# Fitting a minibinder to a DUF2750 protein

How does a small helical protein cover exposed hydrophobic side chains while satisfying the polar groups among them? That is the problem posed by this site on a DUF2750 domain-containing protein from Mucilaginibacter. Burying greasy surface is generally favorable, but burying a charge without a partner is costly.

Target sequence: MKPTEIVIQTYEQLKAEITGKLSHQGYLPVHDQHDDPLFFSRYMIWSNNEEALRLTWDGKEQWFALEVTQDLPLKALSAWSQIMVVPYDVKNKQQAYSDDVIHKIMGSLE

Starting minibinder, 74 residues: MRSIFDRLLAQLASQPPEEIARIFAALDRIADTPDPAERQRLLRELVREHPGAAILFRYNLVRQRIRRRAREAQ

Predicted complex (target, then binder):
């Protein structure tokens, strides 16, 4: 199922905020994957050539995930450590959900 | 500037020794859980409180480094 508008807006806001924060720390975007055809997952990867951070909207699990790896160069079998997961909760008001996701994801990068 | 890995591990190392012990005990229980789906669920619960636990779970050498830092902080 395609993600709701609030999920898309939240994802785009996170991409912008992470890019800004990580650019001050020497990380650059190295991959930006739009929707896969099966579950409409999206992800973006930043790297400073020593480690990488990945932000994912997982359309199968219906969650945002933040992951890190030092398994470079990146390959299909690279091992990622999932450091934050915020599931989509249909009971939350959309703005409260978005605020919660952004707070948790950006807080884990402080 | 510290890497994201180092910052998350530093956050763990700054916890009180009893909290670090609880985290390691939880990781041992997770590692001993036979069902892979249940292991992942339990790990996600722990990581919600301590994001660096995901790194500890994957990397044995990193776990040893955190244990050493905790002993030095006592």
């Amino acid at each position: 199922m395609k993600p709701t508008e609030i999920v898309i807006q939240t994802y785009e806001q996170l991409k912008a905020e992470i890019t800004g924060k990580l650019s001050h720390q020497g990380y650059l975007p190295v991959h930006d994957q739009h929707d896969d055809p099966l579950f409409f997952s999206r992800y973006m990867i930043w790297s400073n050539n020593e480690e990488a951070l990945r932000l994912t909207w997982d359309g199968k699990e219906q969650w945002f995930a933040l992951e890190v790896t030092q398994d470079l160069p990146l390959k299909a079998l690279s091992a990622w450590s999932q450091i934050m997961v915020v599931p989509y909760d249909v009971k939350n008001k959309q703005q409260a959900y978005s605020d919660d996701v952004i707070h948790k994801i950006m807080g884990s990068l402080e | 500037m510290r890497s994201i890995f180092d910052r998350l591990l530093a956050q763990l190392a700054s916890q009180p020794p009893e909290e670090i012990a609880r985290i390691f005990a939880a990781l041992d229980r997770i590692a001993d859980t036979p069902d892979p789906a249940e292991r992942q669920r339990l790990l996600r619960e722990l990581v919600r409180e301590h994001p660096g636990a995901a790194i500890l779970f994957r990397y044995n050498l990193v776990r040893q480094r955190i244990r050493r830092r905790a002993r030095e902080a006592q």

Every structure and binding effect here is computed rather than measured. Each round applies one or more swaps to the running best, and they carry forward only if the variant ranks higher. Swaps always refer to the binder, and target residues are labelled as such.

## Helices 3 and 4 against the target's strands

Q: What does R48E, a charge reversal in helix 3, do?

A: Predicted affinity is essentially unchanged. Neither arginine nor glutamate makes a lasting contact with the target here, which may explain the indifference. The starting design remains the running best.

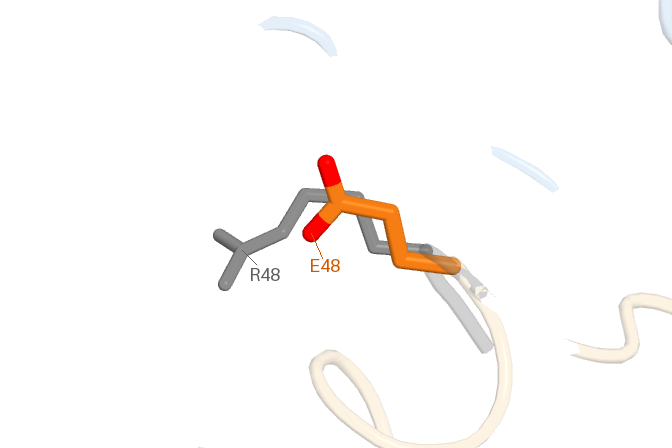
R48E is shown with the old side chain gray and the new one orange; target residues, blue in close-ups, are too distant to appear. The close-ups each come from a single predicted structure, whose polar contacts are dashed; the text goes by what most predictions agree on, which may be fewer bonds.

Q: How does R44V/I55L, spanning helices 3 and 4, fare?

A: It is predicted to destabilize the complex greatly. Binder R44 originally lies against target W63 and V85, and I55 against target V68. The variant cannot be placed reliably. Valine may lack arginine's reach, or leucine's branching may fit poorly.

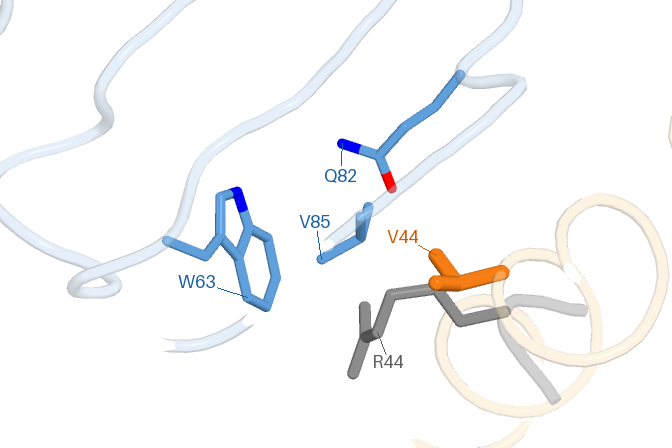
R44V is overlaid on the earlier pose beside target W63, Q82 and V85.

Q: What follows from V47L alone, in helix 3?

A: A large predicted loss. Valine touches target I83, whereas the leucine variant has no dependable binding arrangement. In this sequence background, the longer side chain may be hard to accommodate.

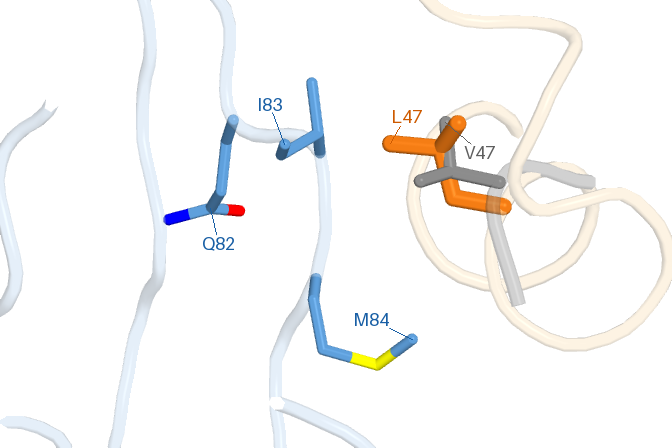
V47L is overlaid on the earlier pose beside target Q82, I83 and M84.

Q: What about A54L/I55V, neighbors in helix 4?

A: The pair is expected to hurt badly. Binder A54 sits against target S81 and I83, and I55 meets target V68, but the variant's placement is uncertain. Crowding at 54 and lost reach at 55 are both plausible.

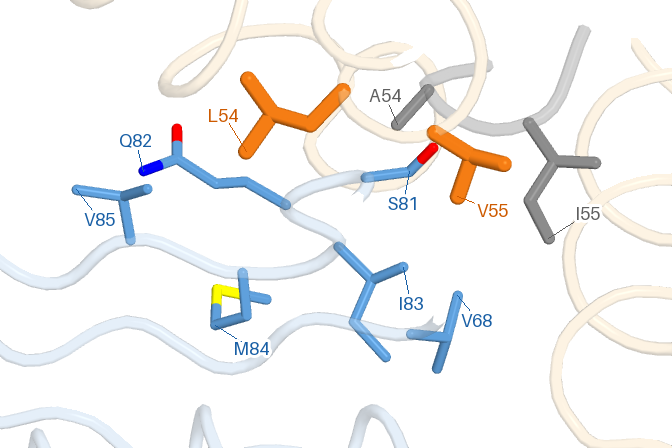
A54L/I55V appears with target V68 and the stretch from S81 to V85.

## Helix 1 and the surrounding interface

Q: How does F5L/R7Y, in helix 1, affect the complex?

A: Predicted affinity decreases sharply. Binder F5 rests against target E51, V68, T69 and Q70, while R7 hydrogen-bonds to target Q25. The swaps remove one ring and put another in place of a flexible donor, but without a trustworthy pose the cause stays open.

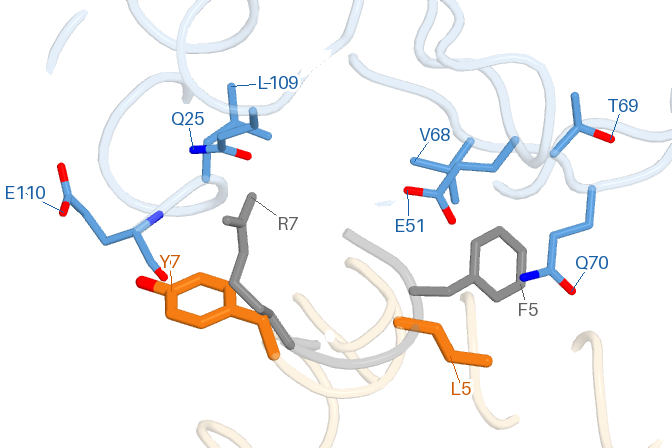
F5L/R7Y is overlaid on the earlier pose near target Q25, E51, V68 and Q70.

Q: What happens with I4K/R44I, in helices 1 and 3?

A: It is predicted to destabilize the complex severely. Binder I4 normally nestles among target Y27, L53 and L109, and the variant finds no convincing position. Burying lysine's charge there is probably costly, though losing R44 may also contribute.

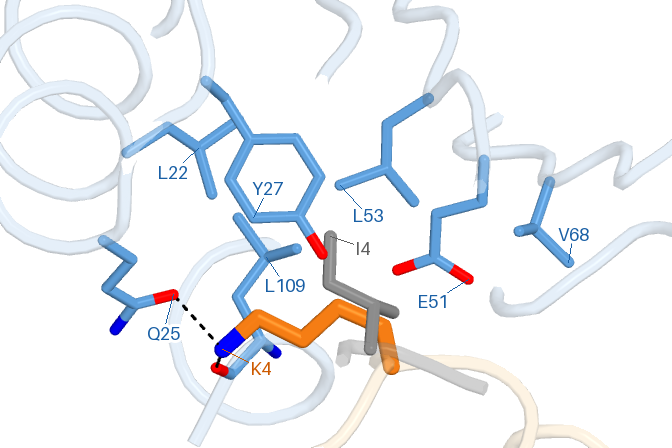
I4K is shown among target L22, Y27, L53 and L109.

Q: What does F5M/Q11R, in helix 1, do?

A: It brings a predicted gain and becomes the running best. Methionine keeps the backbone hydrogen bond to target E51 and the contacts with target V68 and Q70. Where Q11 only grazes target E110, the longer R11 hydrogen-bonds to the backbone of target G107. Binder V47 and P51 also gain contact with target M84, while A54 leaves target S81. Either swap could be responsible.

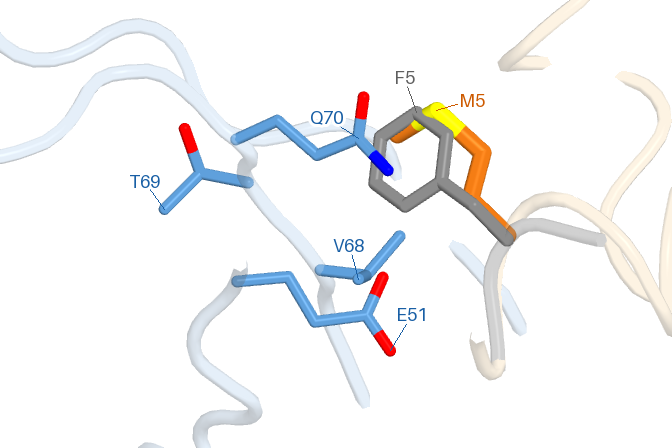
F5M is shown beside target E51, V68, T69 and Q70.

Q: How does V47T/A54I, in helices 3 and 4, compare?

A: Predicted affinity decreases steeply. Position 47 shifts from target Q82 and M84 to I83, and position 54 from target Q82 to S81. Threonine's hydroxyl may suit its hydrophobic neighbor poorly, and isoleucine may crowd a space that fits alanine.

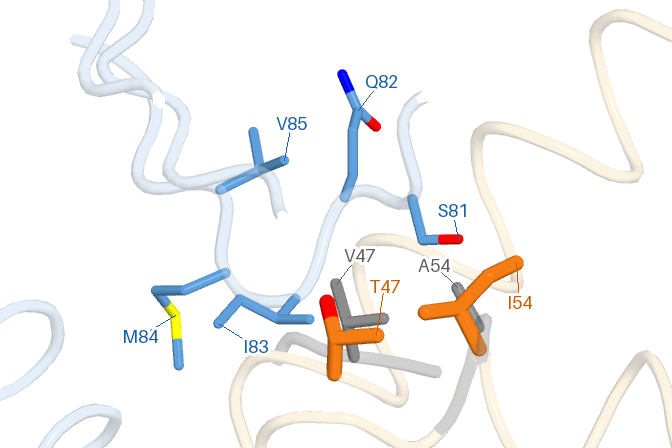
V47T/A54I appears along target S81 through V85.

Q: What comes of S3H/L8H, in the opening loop and helix 1?

A: The swaps are expected to hurt greatly. Binder S3 only brushes the target, whereas H3 touches target E51 and hydrogen-bonds to target E50. H8 retains leucine's contact with target I83 and bonds to the backbone of target S108. However, binder V47 and P51 lose target M84. New hydrogen bonds may not repay lost packing and the burial of a polar ring.

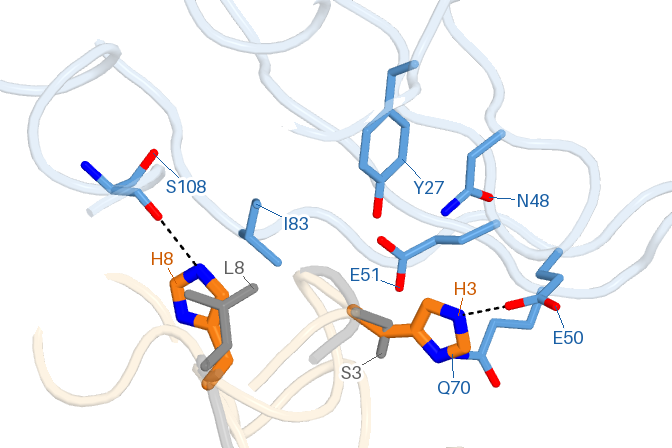
S3H/L8H is shown with target E50, E51, I83 and S108.

Q: What is the effect of M1S/I4R/V47M, reaching from the N-terminus to helix 3?

A: A large predicted loss. Beforehand, binder M1 touches target Q25, I4 occupies its hydrophobic pocket, and V47 meets target Q82 and M84. Afterward, no reliable pose emerges. Charge at position 4 is again a suspect, though the swaps cannot be separated.

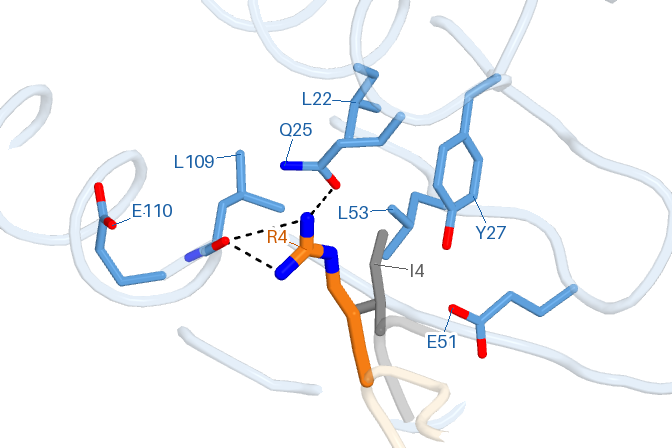
I4R is shown among target L22, Y27, L53 and L109.

Q: How does I4V/R7I, within helix 1, fare?

A: It is predicted to destabilize the complex. Valine still touches target Y27, L53 and L109, and adds a backbone hydrogen bond to that tyrosine. Isoleucine at 7, however, cannot make arginine's hydrogen bond to target Q25. That loss, or a less well filled pocket, could explain the result.

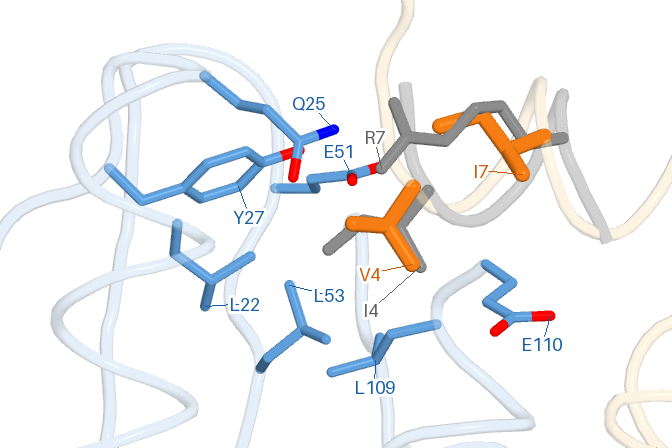
I4V/R7I appears near target Q25, Y27, L53 and L109.

Q: What about I4A/R44I/I55A, across helices 1, 3 and 4?

A: Predicted affinity decreases greatly, and the binder's position becomes uncertain. Alanine probably cannot replace isoleucine against target Y27, L53 and L109, or against target V68. Arginine's long reach at 44 disappears too.

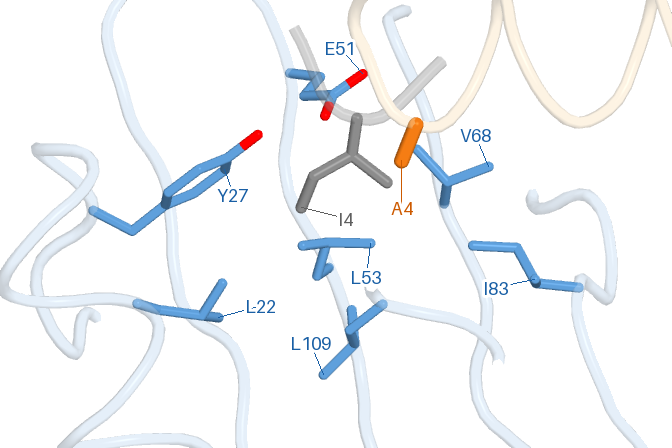
I4A is shown with target L22, Y27, L53 and L109.

## The polar rim and the patch within it

Q: What does M5T/A13E/R48E, in helices 1 and 3, do?

A: It is predicted to stabilize the complex and becomes the running best. Threonine trades methionine's packing against target V68 and Q70 for hydrogen bonds to target E51 and Q70. Whereas R48 only skims the surface, E48 forms a salt bridge with target K104. Position 13 has no lasting contact before or after, and binder Q40 newly engages target W63 and Q82. The polar pairings plausibly help, but R48E alone is neutral in the starting design, so any benefit from it seems to depend on context.

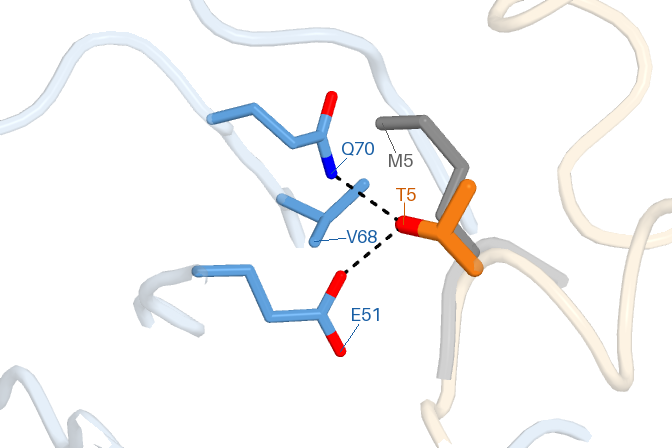
M5T is shown beside target E51, V68 and Q70.

Q: What happens with Y59L, in the loop after helix 4?

A: The swap is expected to hurt. Tyrosine hydrogen-bonds to target Q70, while leucine has no hydroxyl and makes no persistent contact. Binder Q40 also loses target W63 and Q82, suggesting that tyrosine helps steady the wider interface.

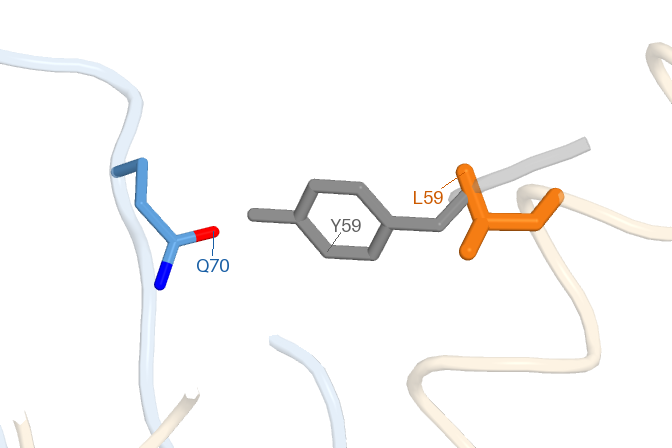
Y59L is shown next to target Q70.

Q: How does R11I/V47A/E48L, in helices 1 and 3, compare?

A: It gives a predicted loss. Isoleucine drops R11's hydrogen bond, by now to the backbone of target E110. Alanine hardly reaches the target, where valine meets I83 and M84. Leucine touches target M84 but forfeits the salt bridge to target K104. The new hydrophobic contact apparently does not cover these costs.

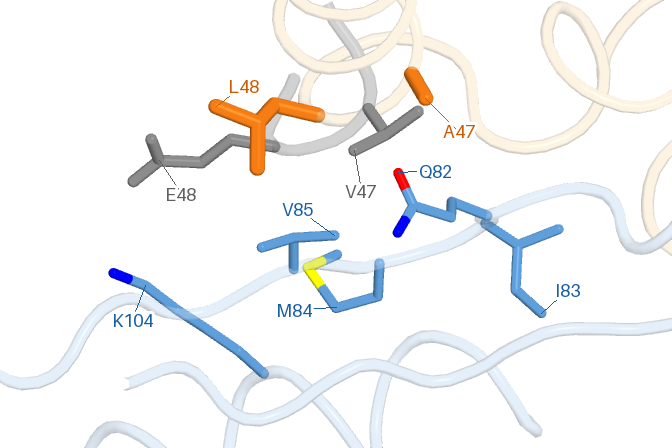
V47A/E48L appears with target Q82, I83, M84 and K104.

Q: What follows from I4L/I55A, in helices 1 and 4?

A: The pair is predicted to destabilize the complex strongly. In the running best, I4 fits among target L22, Y27, L53 and L109, and I55 covers target V68. The variant has no credible pose. Leucine preserves size and hydrophobicity, so either shape matters at 4, shortening 55 is costly, or both.

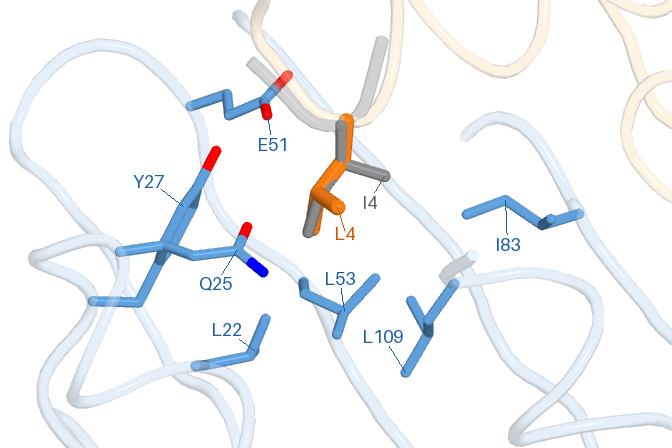
I4L is shown among target L22, Y27, L53 and L109.

Q: What does V47L, in helix 3, do in the present running best?

A: Predicted affinity increases, and the swap is kept. Leucine preserves valine's contacts with target I83 and M84 and also reaches target Q82. The same swap gives a large predicted loss in the starting design. The intervening changes may seat the binder so that the extra bulk fits, although the contacts do not establish how.

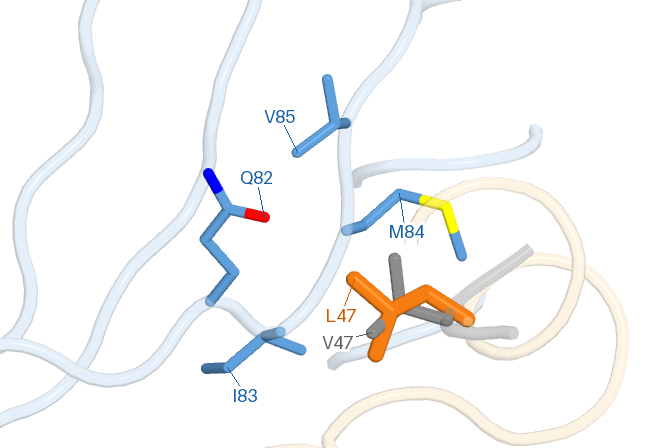
V47L is shown against target Q82, I83, M84 and V85.

## The interface as a whole

The best design overall carries F5T/Q11R/A13E/V47L/R48E, a large predicted gain over the start.

Final sequence: MRSITDRLLARLESQPPEEIARIFAALDRIADTPDPAERQRLLRELLEEHPGAAILFRYNLVRQRIRRRAREAQ

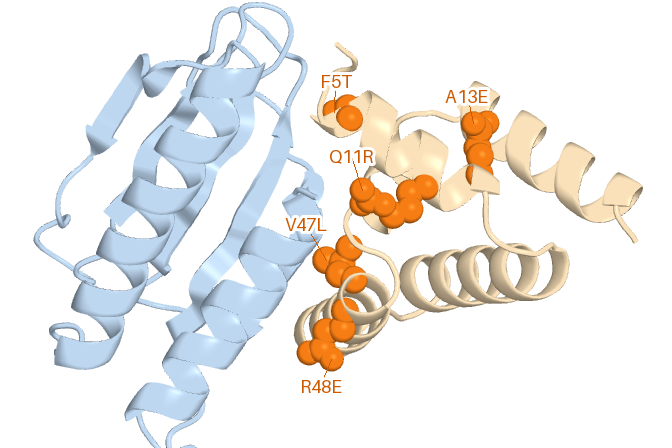
The final complex is shown with the target pale blue, the binder pale orange and side chains that differ from the start as orange spheres.

The predictions favor a closely fitted hydrophobic center. Binder I4 fills the pocket of target L22, Y27, L53 and L109, L8 covers target I83, and I55 meets target V68. Position 47 prefers a nonpolar side chain against target I83 and M84, with leucine favored only alongside the other retained swaps.

Around that center, they favor matched polar partners: T5 with target E51 and Q70, R7 with target Q25, R11 with the target's C-terminal backbone, E48 with target K104, and Y59 with target Q70. They also favor keeping a long arginine at 44 and a small alanine at 54.

The predictions argue against charging or shrinking position 4, reshaping 55, putting polar groups at 8 or 47, and replacing the rim's polar partners with hydrocarbon. Most of this evidence comes from combined swaps, so each preference is an inference that may shift with the surrounding sequence.